Mutating a minibinder against a bacterial DUF1971 protein

The target was a bacterial DUF1971 domain-containing protein, or possibly one domain of it, and the site was a surface of loops, strands and a short helical stretch. All structures and outcomes described here were computed, with none measured experimentally.

Target sequence: MERKITGFHLDEHNDWVAELDCYHGQHVRHKPPFTNRPWVVSEEGRASKIGATLNCVRCDALEFPDDLLAYKKTPEFTEETIPKGFQKDHSTKVGTWGLLHVLEGTLIYTVNEPSVRKYEVKQGEQAVIAPCLLHSVEPKGQVRFYVEFYAKGSN

Starting sequence of the 63-residue binder: MFTFEDFGDYVDIKEEKNKITFSIKLRGVRYRITIKNPNYSEEYLRKYALIAYKAALEILAKR

Predicted structure:
Amino acid sequence: MERKITGFHLDEHNDWVAELDCYHGQHVRHKPPFTNRPWVVSEEGRASKIGATLNCVRCDALEFPDDLLAYKKTPEFTEETIPKGFQKDHSTKVGTWGLLHVLEGTLIYTVNEPSVRKYEVKQGEQAVIAPCLLHSVEPKGQVRFYVEFYAKGSN
Amino acid sequence: MFTFEDFGDYVDIKEEKNKITFSIKLRGVRYRITIKNPNYSEEYLRKYALIAYKAALEILAKR
Repeated sequence: MERKITGFHLDEHNDWVAELDCYHGQHVRHKPPFTNRPWVVSEEGRASKIGATLNCVRCDALEFPDDLLAYKKTPEFTEETIPKGFQKDHSTKVGTWGLLHVLEGTLIYTVNEPSVRKYEVKQGEQAVIAPCLLHSVEPKGQVRFYVEFYAKGSN
Repeated sequence: MFTFEDFGDYVDIKEEKNKITFSIKLRGVRYRITIKNPNYSEEYLRKYALIAYKAALEILAKR
């Protein structure tokens, strides 16, 4: 998933990490395979890349970031009360993460990026909704579930 | 155009005389794909790196 670079920092090994608007960090190598990134080695070069995009592989893998804060829960829904908009392709805003909580039954969770993937989310299980990820949900028979929204704290 | 900026920090490529090995790390798990007697064109290698990446995501989704 393409994410905007918001900043950079050095890790404990003095390797550069790009900060992304999904709240992941992603290492950026000077010389990855088949390419050369001269901009990594200078402050001016890195500054020129703020707002540029990288593909976040941690978002593609649905990896929930550390240190997010829950700020909203939906009502509990059933197969009879699930909003129609949830059953169509839709996405969250930049910086908005979600956890899909299945309390009873089974929910089919479909993500469309980078390719279509389908998950059966069962009772007591959770699924990750990444920011701007095109996705949908569909009941598999009887189900009860809710969504919990997360973002980085504003302090 | 595929660039390893999309995968470059998660993909290691080991070129040997008669094989190329892609090693891809996702969520703490390393996936390896070896191609024997490869076409060494960059276009071919980029295509198979993307196929390998998508296959690794599918395996991870089923865990």

The binder's N-terminal loop began against target F34, R37 and N55, and its helix lay across target V57, D60, A61 and P114. Each variant was made from, and compared with, the best design up to then, called the working design.

The first variant combined F to L at position 4 with E to V at position 15, and the modelled interaction got much stronger. The binder's contact with target F34 passed from loop position 4, where leucine only grazed the ring, to strand position 15. Valine plausibly suited that aromatic surface better than a charged glutamate. However, the pose also shifted, bringing binder M1 to target N55 and binder F2 to target N55 and P114, so neither mutation could be credited alone. This became the working design.

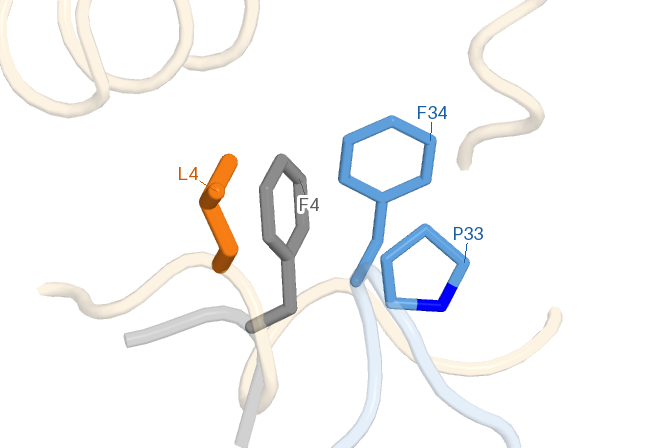
F to L at position 4 beside target P33 and F34, with the old side chain gray, the new one orange and target residues blue. In every panel, a dashed line is a polar contact in that particular model; the text counts only contacts that most of the models share.

Pairing E to W at position 5 with A to V at position 61 was predicted to be very damaging. Binder E5 had lain along target T35, N36 and R37, hydrogen bonding to the latter two, while binder A61 met target Y119 from the helix. Either larger side chain might have crowded its site, but the complex could not be modelled reliably enough to tell.

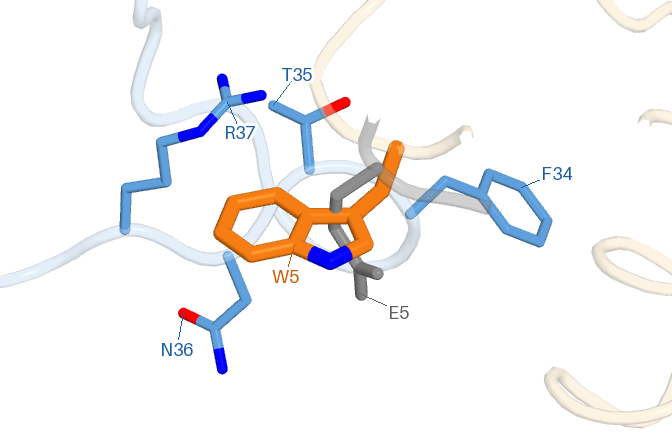
E to W at position 5, with target F34, T35, N36 and R37.

With M to L at position 1 and F to Y at position 2, predicted affinity was far lower. The tyrosine kept the phenylalanine's packing on target N55 and P114 and added a hydrogen bond to target D60. But binder L1 lost the methionine's backbone hydrogen bond to target N55, and binder D6 lost its bonds to target N55 and R37. A loosened loop may have outweighed the new bond.

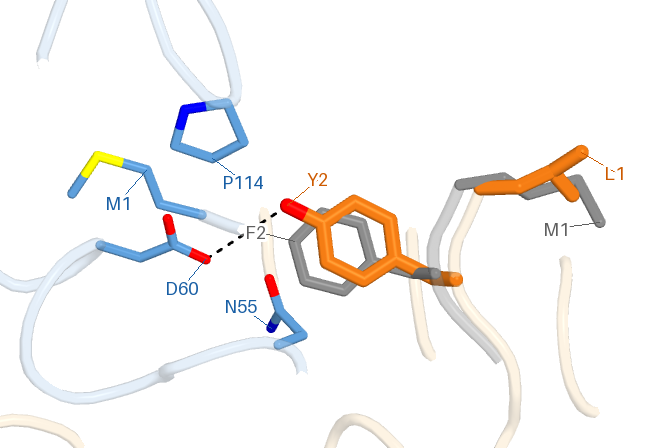
M to L at position 1 and F to Y at position 2, with target M1, N55, D60 and P114.

L to M at position 4, together with L to F at position 57, was expected to reduce affinity sharply. Binder L4 had been peripheral, whereas L57, on the helix, had nestled among target D60, A61, P114 and R117. A rigid ring may have fitted poorly there, though no dependable pose emerged to check this.

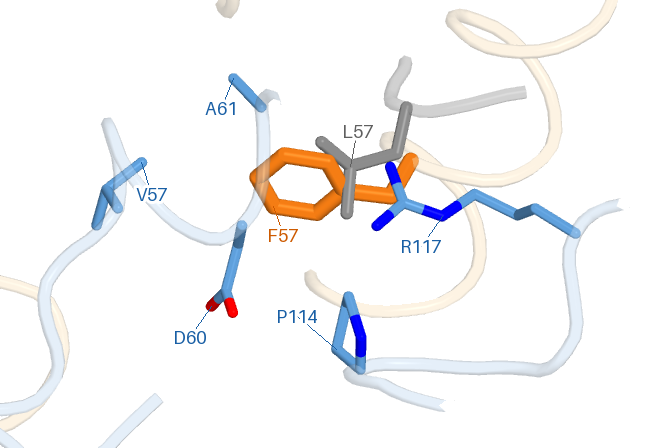
L to F at position 57, with target V57, D60, A61, P114 and R117.

F to Y at position 2 returned alongside R to M at position 27, and the pair was predicted to be highly advantageous. The ring still lay on target N55 and P114, and the tyrosine now hydrogen bonded to both target D60 and the backbone of target M1, as an added hydroxyl would allow. In another binder loop, M27 gave up the arginine's bonds to the target backbone at A61 and L62 but kept its packing on target A61 and E63. The contacts pointed to the tyrosine, and cast suspicion on leucine at position 1 in the earlier pairing, although neither was tested alone. Both mutations entered the working design.

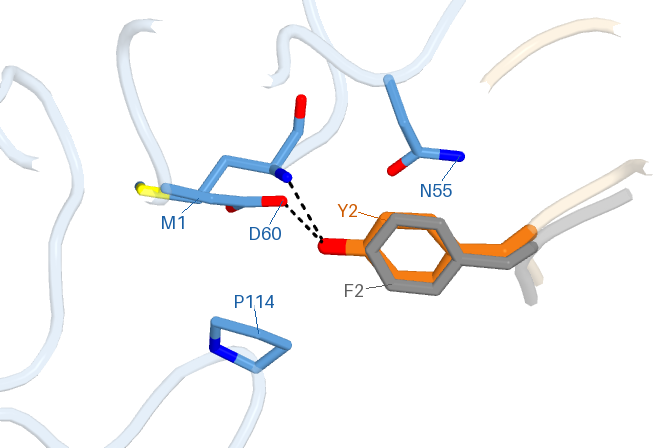
F to Y at position 2, with target M1, N55, D60 and P114.

The modelled interaction got much weaker with E to D at position 5 and L to I at position 57. The shorter acid bonded to target T35 and formed a salt bridge with target R37, but let go of target N36, while binder D6 lost its own bridge to that arginine. Binder I57 and Y2 both lost contact with target P114, suggesting that these conservative swaps disturbed a close fit.

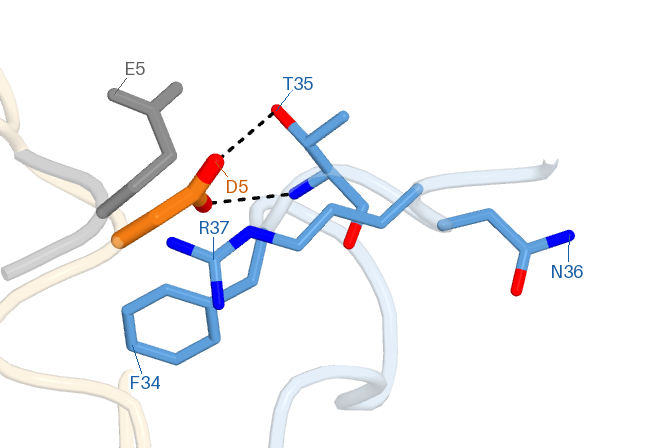
E to D at position 5, with target F34, T35, N36 and R37.

D to E at position 9 with L to F at position 60 was predicted to be very harmful. The longer loop acid kept the salt bridge to target R29 and also reached target H27, and the helix phenylalanine still packed on target A61. Those contacts did not explain the result, though binder V15 slipped off target F34 and binder L57 off target R117.

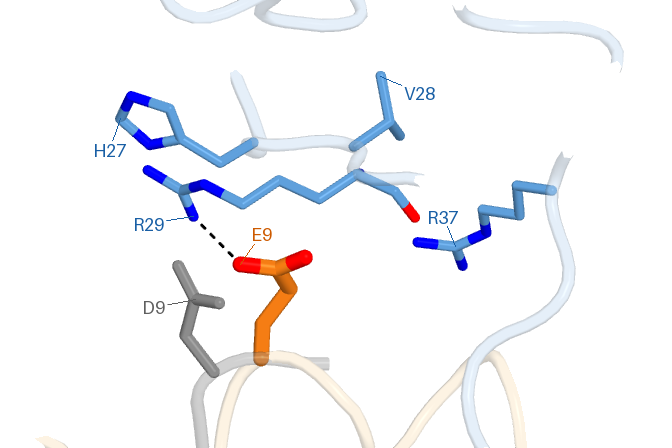
D to E at position 9, with target H27, V28, R29 and R37.

Predicted affinity was lower for E to L at position 5 with I to Y at position 13. On the binder strand, tyrosine packed on target F34 as isoleucine had. The leucine, however, only brushed target F34 and T35, losing the glutamate's hydrogen bonds to target N36 and R37, and binder M1 and D6 lost theirs to target N55. A hydrophobic side chain seemed a poor match for this polar loop.

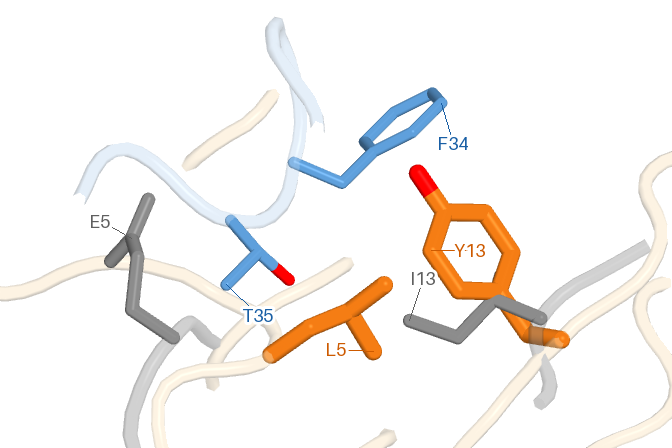
E to L at position 5 and I to Y at position 13, with target F34 and T35 and the old binder laid onto the new pose.

Combining D to R at position 6 with Y to A at position 10 was expected to reduce affinity greatly. Binder D6 had bridged to target R37 and hydrogen bonded to both backbone and side chain of target N55. Arginine did none of this, and its positive charge was probably unwelcome near that target arginine. Binder A10 still touched target V57, but the pose moved and binder Y2 left target N55.

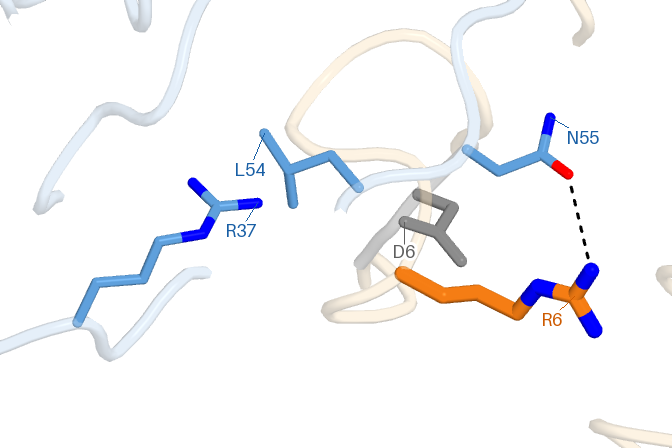
D to R at position 6, with target R37, L54 and N55.

D to W at position 9 and I to V at position 13 made the modelled interaction much weaker. The tryptophan spread over target D15, H27 and R29 but could not replace the aspartate's salt bridge, and the smaller valine no longer held target F34. Broader packing apparently did not make up for these losses.

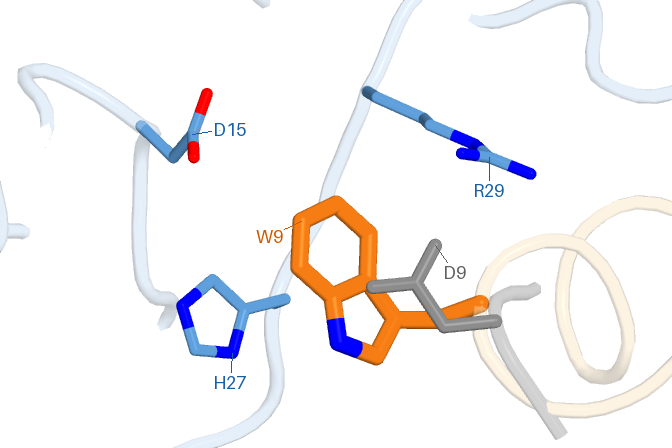
D to W at position 9, with target D15, H27 and R29.

On the helix, E to K at position 58 with L to I at position 60 was predicted to be harmful. Like the glutamate, the lysine merely skimmed target V116 and R117, now also S115, though it put like charges near each other. The isoleucine lost the leucine's packing on target A61, perhaps because it branches closer to the backbone.

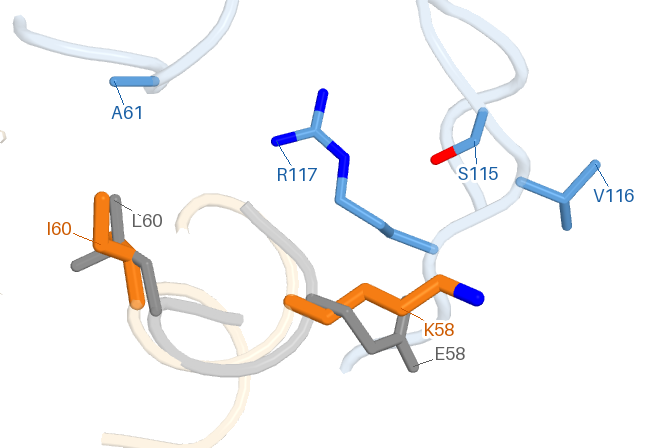
E to K at position 58 and L to I at position 60, with target A61, S115, V116 and R117.

Y to N at position 10 and Y to N at position 53 gave a far lower predicted affinity. Binder N10 still touched target V57. On the helix, N53 kept a hydrogen bond to target D60 but lost the ring's packing on target V57 and D60, and binder Y2 lost its hydrogen bonds too. The aromatic bulk may have supported the neighbouring polar contacts.

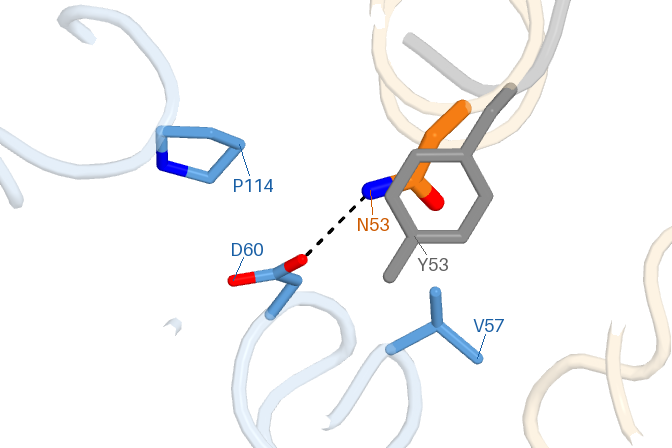
Y to N at position 53, with target V57, D60 and P114.

L to I at position 60, this time with A to S at position 61, was predicted to be strongly damaging. The isoleucine again drew back from target A61. The serine kept the alanine's packing on target R117 and Y119 but found no hydrogen bond there, so its hydroxyl may have been shielded from water without compensation.

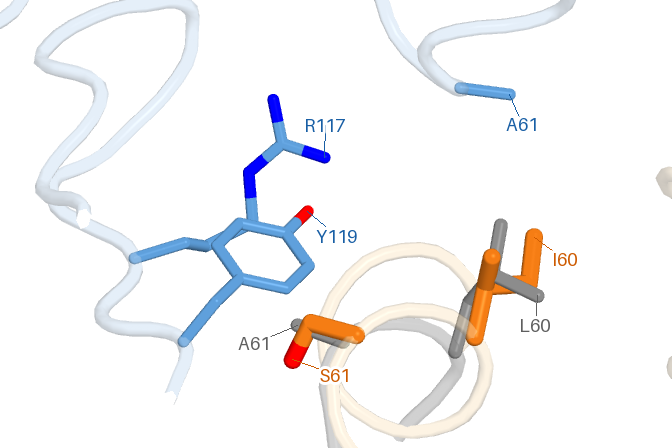
L to I at position 60 and A to S at position 61, with target A61, R117 and Y119.

The modelled interaction also weakened greatly with E to D at position 5 and A to G at position 61. This time the aspartate only rested on target R37, without the glutamate's hydrogen bonds, and binder D6 again lost its salt bridge. Glycine, which has no methyl group and tends to destabilize helices, left target R117 and scarcely reached target Y119.

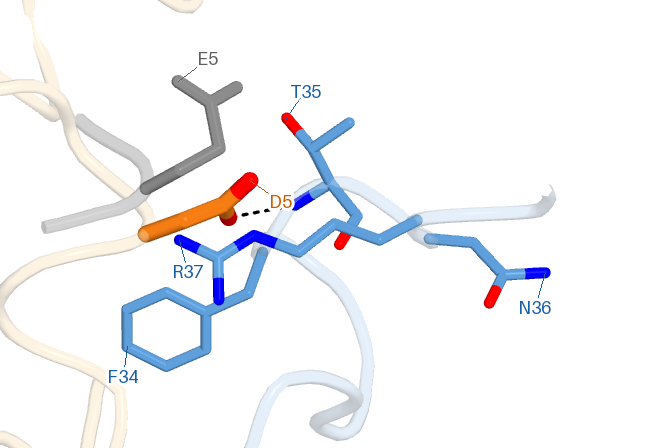
E to D at position 5, with target F34, T35, N36 and R37.

Y to F at position 2 with L to M at position 57 was expected to reduce affinity severely, and no trustworthy pose was found. The pair removed the hydroxyl near target M1 and D60 and put a more flexible side chain against target A61 and P114. Phenylalanine had supported a pose earlier, which cast some suspicion on the methionine.

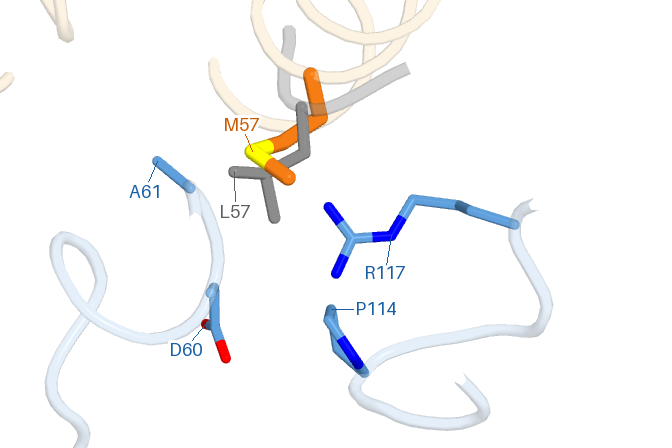
L to M at position 57, with target D60, A61, P114 and R117.

D to P at position 6 with L to K at position 57 was predicted to be highly damaging. Proline removed the acid that had linked target R37 and N55, and lysine brought a positive charge to a packed spot beside target R117. Either could have been responsible, and the placement of the binder was too uncertain to say.

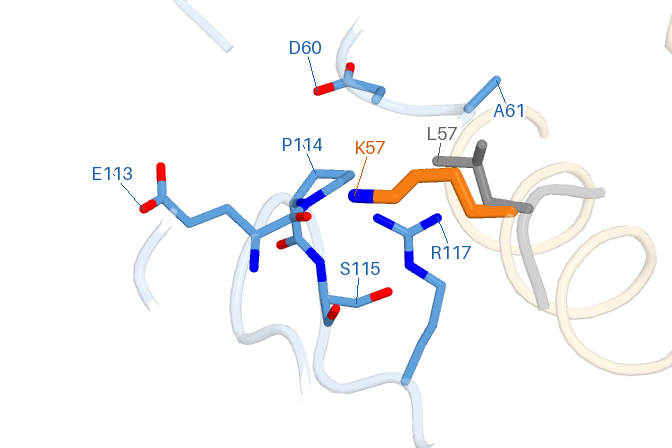
L to K at position 57, with target D60, A61, E113, P114, S115 and R117 and the variant laid onto the earlier design's pose.

The best design overall was the fifth variant, with a confidently modelled interface and a far higher predicted affinity than the start. It carried F to Y at position 2, F to L at position 4, E to V at position 15 and R to M at position 27.

Its sequence: MYTLEDFGDYVDIKVEKNKITFSIKLMGVRYRITIKNPNYSEEYLRKYALIAYKAALEILAKR

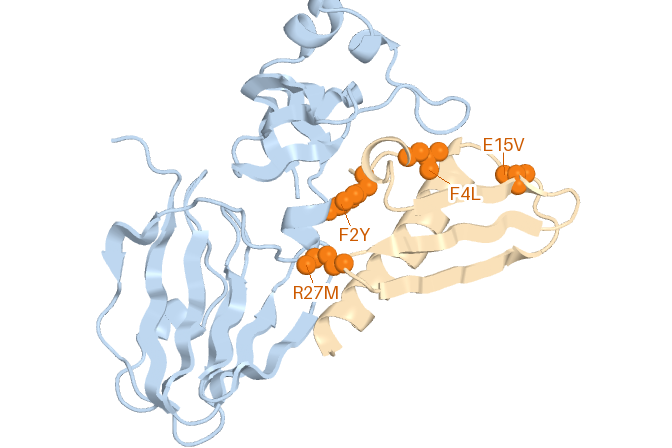
The final complex, with the target pale blue, the binder pale orange and side chains that differ from the start as orange spheres.

Because mutations always came in pairs, preferences at single positions remained inferences. In the binder's N-terminal loop, the predictions favored methionine at position 1 by target N55, tyrosine at 2 reaching target D60 and P114, glutamate at 5 along target T35 to R37, aspartate at 6 between target R37 and N55, and aspartate at 9 facing target R29. Elsewhere they favored hydrophobic packing: binder I13 and V15 on target F34, binder Y10 and Y53 on target V57, and binder M27 and L60 on target A61. The helix appeared to need leucine at position 57, against target A61 and P114, and alanine at 61, against target R117 and Y119. The predictions argued against changing the length or charge of the loop's acids, shrinking the tyrosines, putting positive charge near the target's arginines, or reshaping the helix face, even conservatively.